Q: How does a nanobody grip a sheet that mixes greasy side chains with charged ones?

A: It has to cover the hydrophobic patches without stranding charges, which resist leaving water. Here the sheet belongs to a Yarrowia protein with a ribonuclease P/MRP subunit Pop8-like domain. All structures and outcomes that follow are computed, not measured.

Q: The target is MHSKVVTQPEWSYFELELTTENNRSQGSLFDILTWNRTITAALSQLYGQVGEALHFDILQHFFAGKRQACIVRVPSDCRDKFQAAVAGFQGSLDSLGSGDLQCGILVVRVSNSMVGVCGPRRF

The starting nanobody is QVQLQESGGGLVQPGGSLRLSCAASGDISNIVILGWYRQSPGKQRELVATILIVDSPPHVYSVKGRFTISRENAKNAWYLQMNSLKPEDTGVYYCHALSEDLRQSWGQGTQVTVSS

Computed backbone of the complex, before any changes:
């Protein structure tokens, strides 16, 4: 037993925002499938088909000011891989009828706490 | 099961304020997200404010700057303070909780009407 060892949380939680070229309008609020497709594209862009198999759950999606935003969780052992893929994403919003609008993802926040999410003895 | 109960809705003049309360009971230990949504006539339910309580400290997010969500640590309750109310804020306001197993819980809704 190591009383000072910090146990990695089972889940890591991310707040993501969609960024657009020259901060252009992002249209109407995404449905959850659009966020799913966008995140999957980011994972595929960096890791190919292996990235497409990385598990994530989109918990909430909304506008943060003028930007689309979501809260998503991933298994904690995939946190760094997920972060690298979404932070490096470069894509397009053609599918939303906005023309050839370049976009990326900003990682606004990553969960650092086990207390709110860990184990049966805390939940 | 988590049970949620809103209170504090009503009729208010433009420019006025209201404070909505959400009381939670039941199995609340597994909640990871708290929130307030609203549904205006003829529109889809939309997020108004949320707290991601898995962070330390919890991360608070308000979609509109006139609205502030808050939580009291010693109570199973959270609040929506709505200031400078406008007619377009009229709608049914729902409190919302998301559990770690992805189960959502909703209150019954409280009517807010902003009319002169």

Numbering runs sequentially along each chain, not by an antibody scheme, and every swap is in the binder. Does the mutant with S29L and D55N bind more poorly than the start?

A: No, predicted binding is comparable. CDR1 position 29 makes no steady contact either way. In CDR2, Asp55 forms a salt bridge with target Arg109 and a hydrogen bond to Ser111. Asn55 instead lies against Ser111 and Asn112, bonding to the latter's backbone. The start stays.

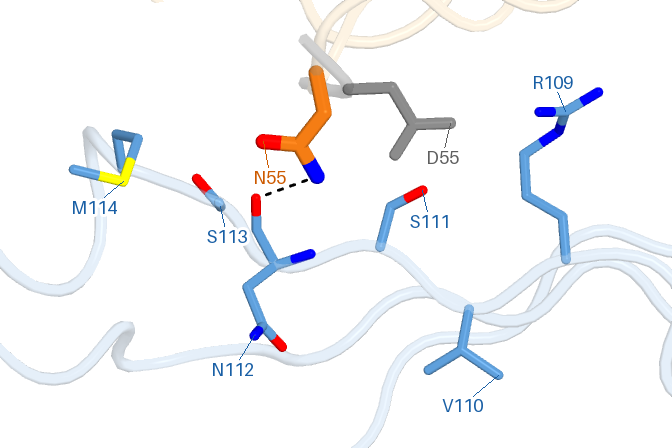
D55N near target Arg109, Ser111 and Asn112, with the old side chain gray, the new one orange and the target's residues blue. These views use one predicted model apiece and draw its polar contacts as dashes; some don't hold up in repeat predictions, and the text doesn't count them.

Q: Does D55Q compromise binding?

A: No, it roughly matches the start in the prediction and is not kept. Gln55 retains the hydrogen bond to target Ser111 without the salt bridge, suggesting the charge is dispensable.

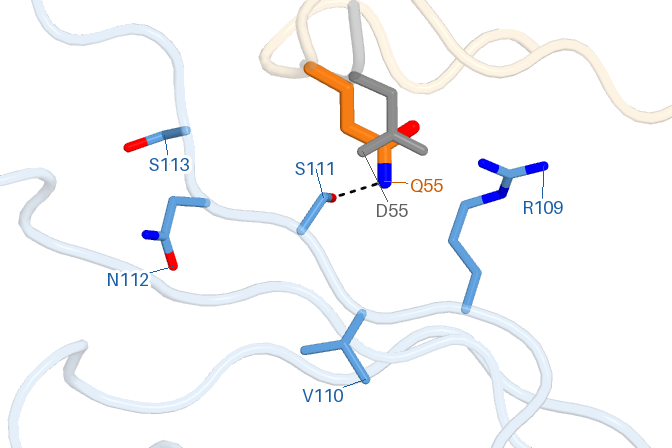
D55Q near target Arg109 and Ser111.

Q: Does N30D weaken or strengthen the association?

A: Neither, as modelled. The binder shifts, but neither side chain at this CDR1 position steadily touches the target. Asn30 stays.

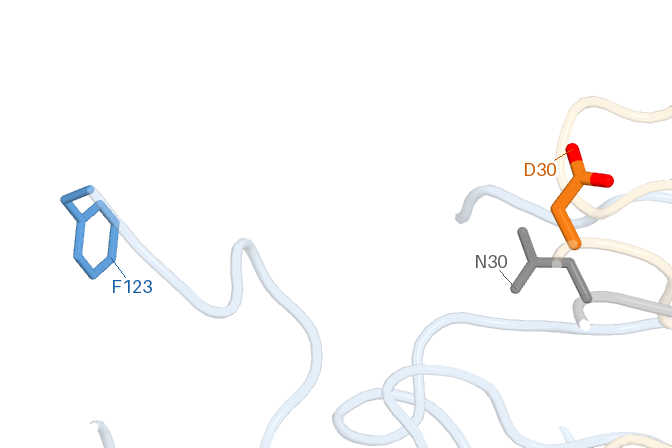
N30D with target Phe123.

Q: What is the effect of L102Y?

A: Negative, and strongly so in the prediction. Leu102 in CDR3 rests against target Asp57 and Arg73. With tyrosine, no reliable binding arrangement emerges, perhaps because the ring is too bulky.

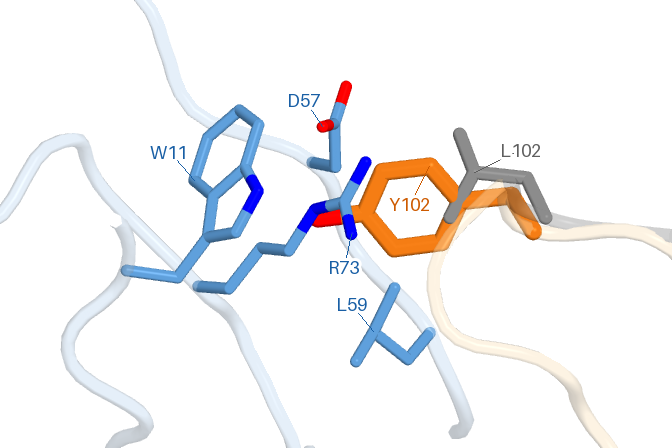
L102Y laid onto the earlier pose, near target Asp57 and Arg73.

Q: Do V54N and D55W together improve, impair or maintain binding?

A: They likely impair it severely, leaving the placement uncertain. Val54 in CDR2 lies against target Tyr13, which may suit polar asparagine less, while tryptophan could crowd the region around Arg109 and Ser111. Either could be responsible.

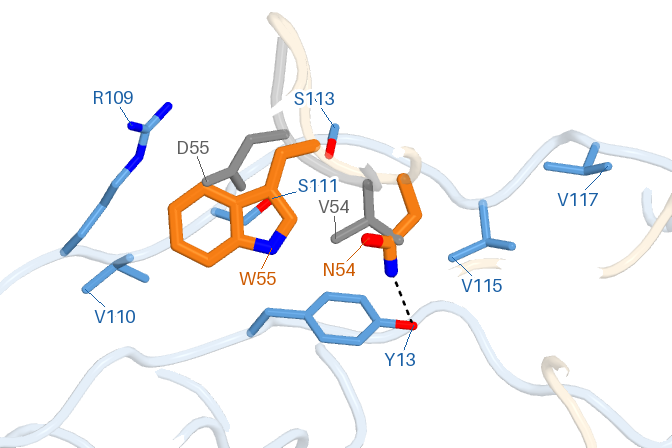
V54N and D55W near target Tyr13, Arg109 and Ser111.

Q: Are V32R and I33Y likely to reinforce the interaction?

A: No, they likely undermine it badly, and no convincing complex forms. In CDR1, Val32 grazes target Tyr13, and Ile33 sits against Leu59 and Gln60. Added charge and bulk may not fit there.

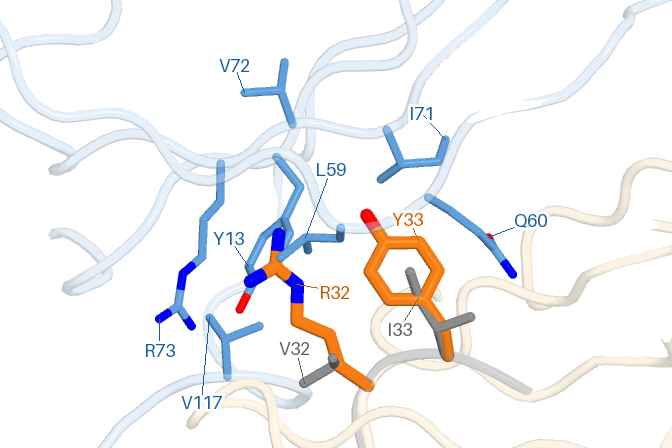
V32R and I33Y laid onto the earlier pose, near target Tyr13, Leu59 and Gln60.

Q: Does the mutant with T50R and L52P bind more poorly?

A: Yes, far more poorly by prediction, with no dependable pose. In CDR2, Thr50 hydrogen-bonds to target Gln60 and Leu52 leans on Tyr13. Arginine might bury a charge, and proline might distort the backbone.

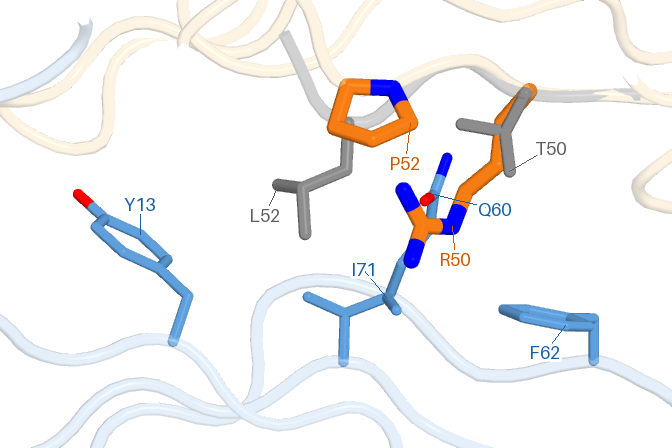
T50R and L52P laid onto the earlier pose, near target Tyr13 and Gln60.

Q: Does L102F compromise binding?

A: Yes, heavily, in the model, which again cannot place the binder reliably. Phenylalanine lacks tyrosine's hydroxyl, so the ring itself seems a poor substitute for leucine beside target Asp57 and Arg73.

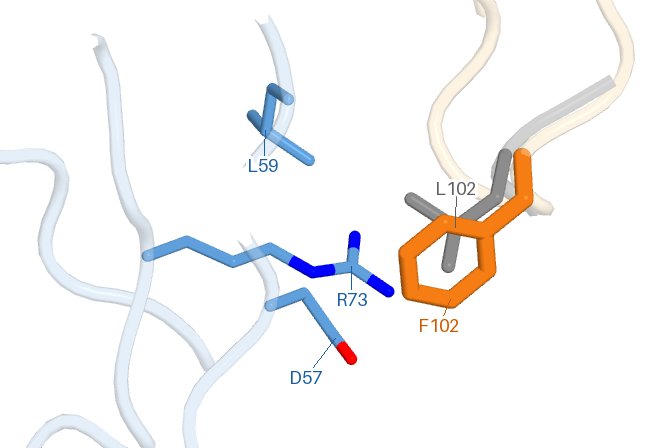
L102F laid onto the earlier pose, near target Asp57 and Arg73.

Q: Does L98D weaken or strengthen the association?

A: It is predicted to weaken it greatly, leaving no settled pose. Leu98 in CDR3 meets target Leu59. Aspartate probably removes that hydrophobic contact and puts a charge against a greasy surface.

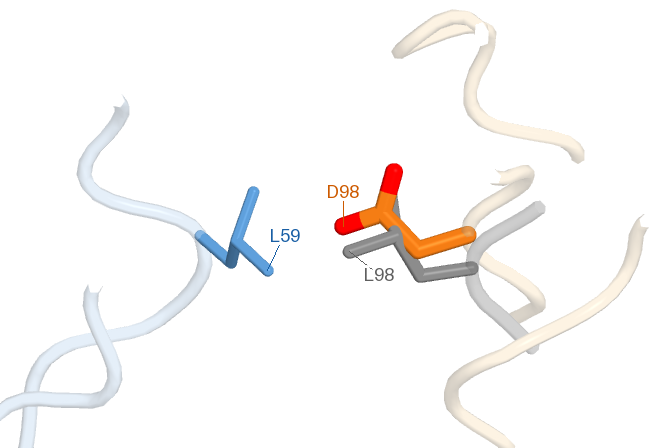
L98D near target Leu59.

Q: What is the effect of S29G with V32F?

A: Strongly negative, as computed, with the binder's position unclear. Ser29 has no steady contact and Val32 only brushes target Tyr13, so lost contacts explain little. Glycine might loosen CDR1, or phenylalanine might crowd it.

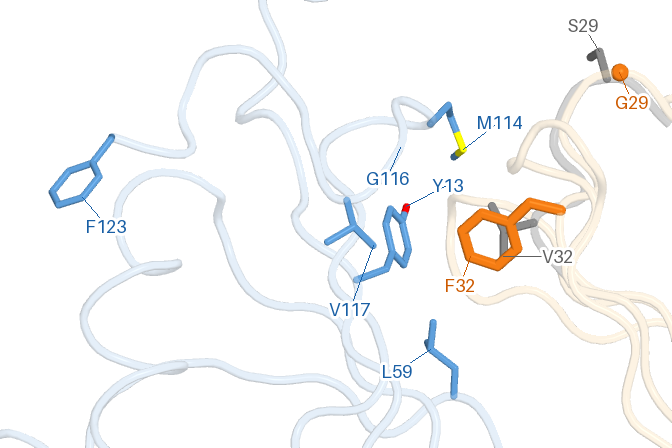
S29G and V32F with target Tyr13 and Leu59.

Q: Do T50L and V54A improve, impair or maintain binding?

A: They likely improve it greatly, making this the best design so far. Leu50 gives up threonine's hydrogen bond to target Gln60 but rests on both Gln60 and Ile71, while the smaller Ala54 still meets Tyr13. Elsewhere, binder Asp55 reaches target Tyr13 and binder Glu100 forms a salt bridge with target Arg73, though some other packing is lost. Better hydrophobic coverage may explain the gain, but neither swap is isolated.

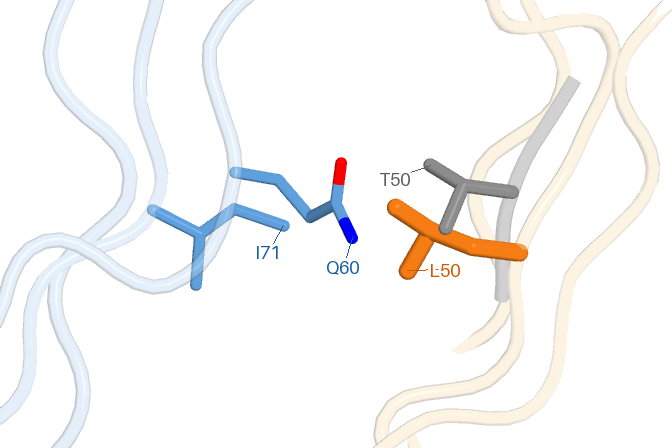
T50L near target Gln60 and Ile71.

Q: Is P57N likely to reinforce that design's interaction?

A: No, it likely leaves it about as is, and is not kept. Pro57 in CDR2 skims target Arg109, while asparagine has no steady partner. Binder Asp55 and Glu100 lose their new contacts, which suggests those matter little.

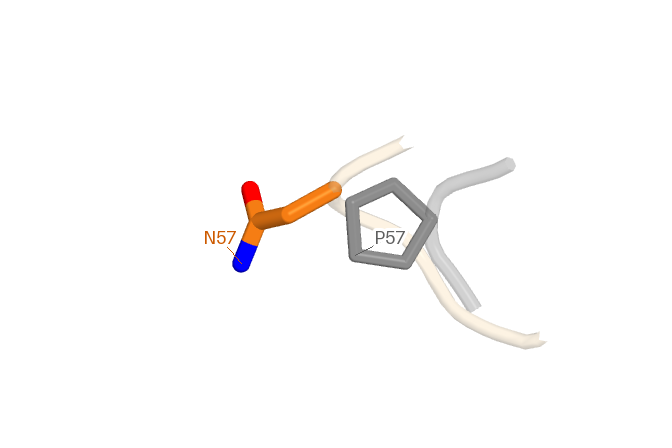
P57N, with no target residue close enough to draw.

Q: Does the mutant with L50K and H96V bind more poorly than the best design so far?

A: Yes, the prediction is far worse and offers no trustworthy pose. Lysine puts a charge where Leu50 covers target Gln60 and Ile71, a plausible cause. His96 in CDR3 hardly reaches Gln60, but its replacement could also contribute.

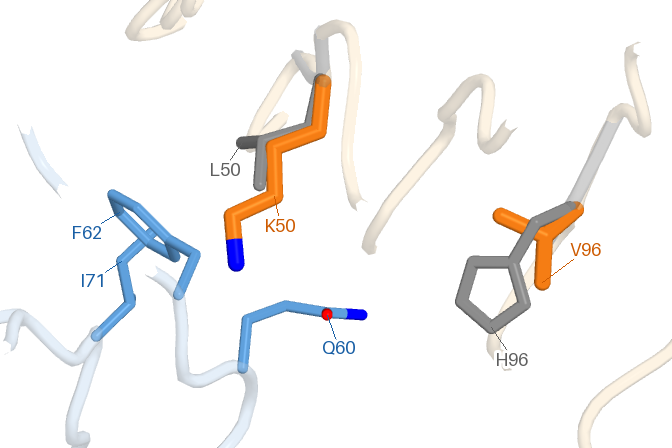
L50K and H96V laid onto the earlier pose, near target Gln60 and Ile71.

Q: Do L50T and L52D compromise binding?

A: Yes, severely, as modelled, with no clear docking arrangement. Threonine reverses the swap that reaches target Ile71, and aspartate brings charge to a hydrophobic position near Tyr13. The start accommodates Thr50, so Asp52 is the likelier reason the pose is lost.

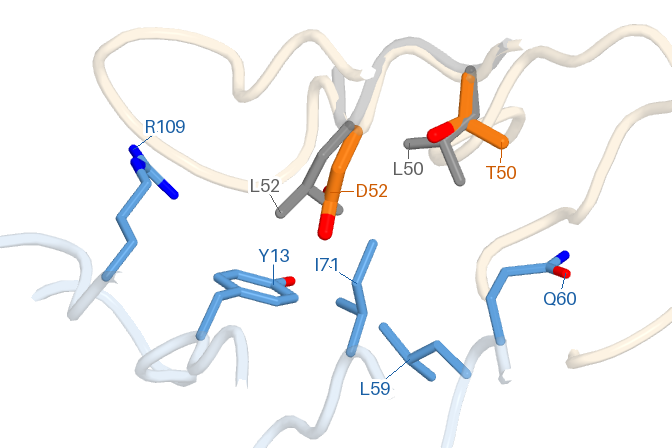
L50T and L52D laid onto the earlier pose, near target Tyr13, Gln60 and Ile71.

Q: Does V32F alone weaken or strengthen the association?

A: It is expected to weaken it sharply. Val32 lightly touches target Tyr13, Leu59 and Arg73. Phe32 presses on Leu59, while binder Asp55 loses target Tyr13 and binder Glu100 loses its salt bridge. P57N sheds those same contacts harmlessly, so crowding by the ring seems a better explanation.

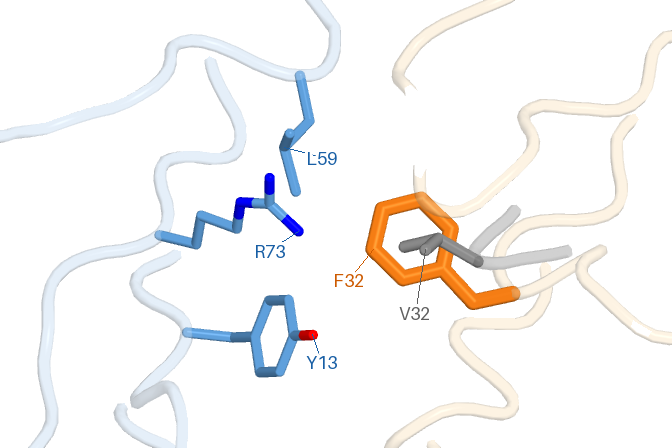
V32F near target Tyr13, Leu59 and Arg73.

Q: What is the effect of S56G?

A: Positive, by prediction, and it becomes the best design so far. Ser56 in CDR2 has no steady contact and Gly56 only grazes target Arg109, but the binder repositions. Its Leu50 gains target Phe62, and its Leu52 gains Glu15 and Ile71. Binder Ala54 and Asp55 ease off target Tyr13, and the salt bridge to Arg109 goes. Glycine's backbone freedom may let the loop settle better.

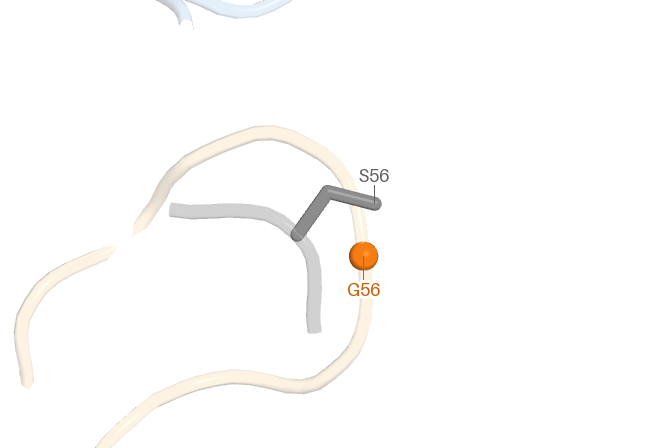
S56G with the old binder laid onto the new pose and no target residue close enough to draw.

Q: Do A54P and P58A improve, impair or maintain binding?

A: They likely impair it greatly, leaving no credible pose. Ala54 only brushes target Tyr13, Ser111, Asn112 and Met114, and Pro58 skims Arg109. With so little contact at stake, altered CDR2 shape is a plausible cause.

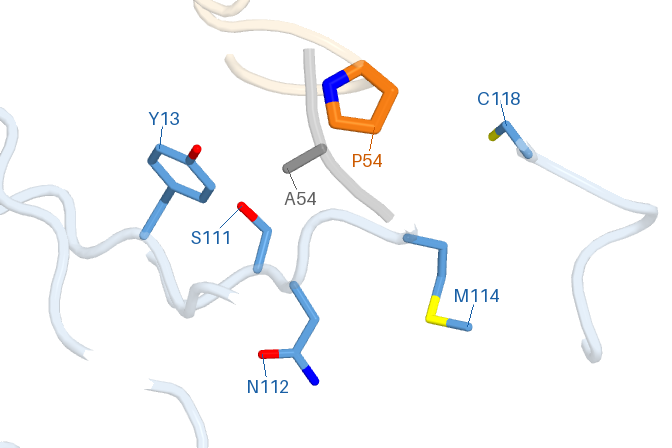
A54P near target Tyr13, Ser111, Asn112 and Met114.

Q: Are L52F and E100Y likely to reinforce the interaction?

A: Yes, they likely reinforce it, and both are kept. Phe52 covers target Tyr13, Glu15 and Ile71, as leucine does, with a broader face. In CDR3, Glu100 rests on target Trp11 and hydrogen-bonds to Tyr13, but sits near the like-charged Glu10. Tyr100 loses the Tyr13 bond, hydrogen-bonds to Glu10 and Trp11, and lies against both, plus Ser113 and Val115. Its backbone bond to Arg73 persists. Binder Val32 and Val63 gain target Tyr13 and Phe62 respectively, while binder Leu50 leaves Ile71. Relieved repulsion and wider packing may both help, though the swaps' shares are unknown.

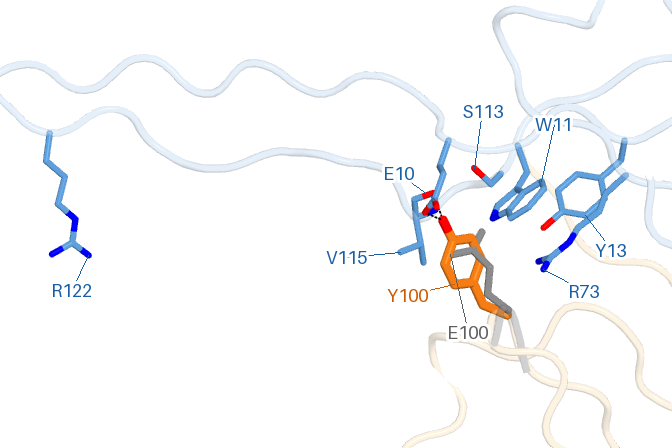
E100Y near target Glu10, Trp11, Arg73, Ser113 and Val115.

Q: Which design is best overall?

A: The one with T50L, L52F, V54A, S56G and E100Y, predicted to bind far better than the start, with a confidently modelled interface: QVQLQESGGGLVQPGGSLRLSCAASGDISNIVILGWYRQSPGKQRELVALIFIADGPPHVYSVKGRFTISRENAKNAWYLQMNSLKPEDTGVYYCHALSYDLRQSWGQGTQVTVSS

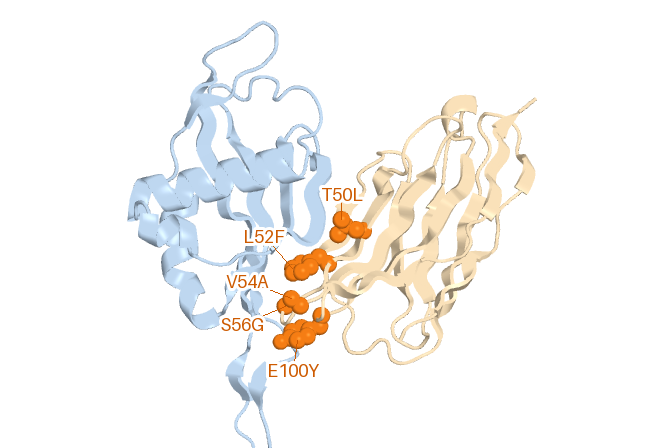
The final complex, with the target pale blue, the binder pale orange and side chains that differ from the start as orange spheres.

Q: What does this target want from a binder?

A: The predictions favor hydrophobic coverage of the sheet: binder Ile33 and Leu98 on target Leu59, Leu47 and Leu50 on Phe62, and Phe52 across Tyr13, Glu15 and Ile71. Polar partners accompany it, with binder Tyr37 bonding to target Gln60, and binder His59 and Tyr61 to Glu15. The favored design also has a small residue at binder position 54, glycine at 56, and tyrosine at 100 beside target Glu10 and Trp11. Position 55 tolerates neutral amides.

The predictions disfavor aromatic rings at binder positions 32 and 102, and aspartate at 98. Charges at 50 or 52 and prolines at 52 or 54 also look risky, though they appear only in paired swaps.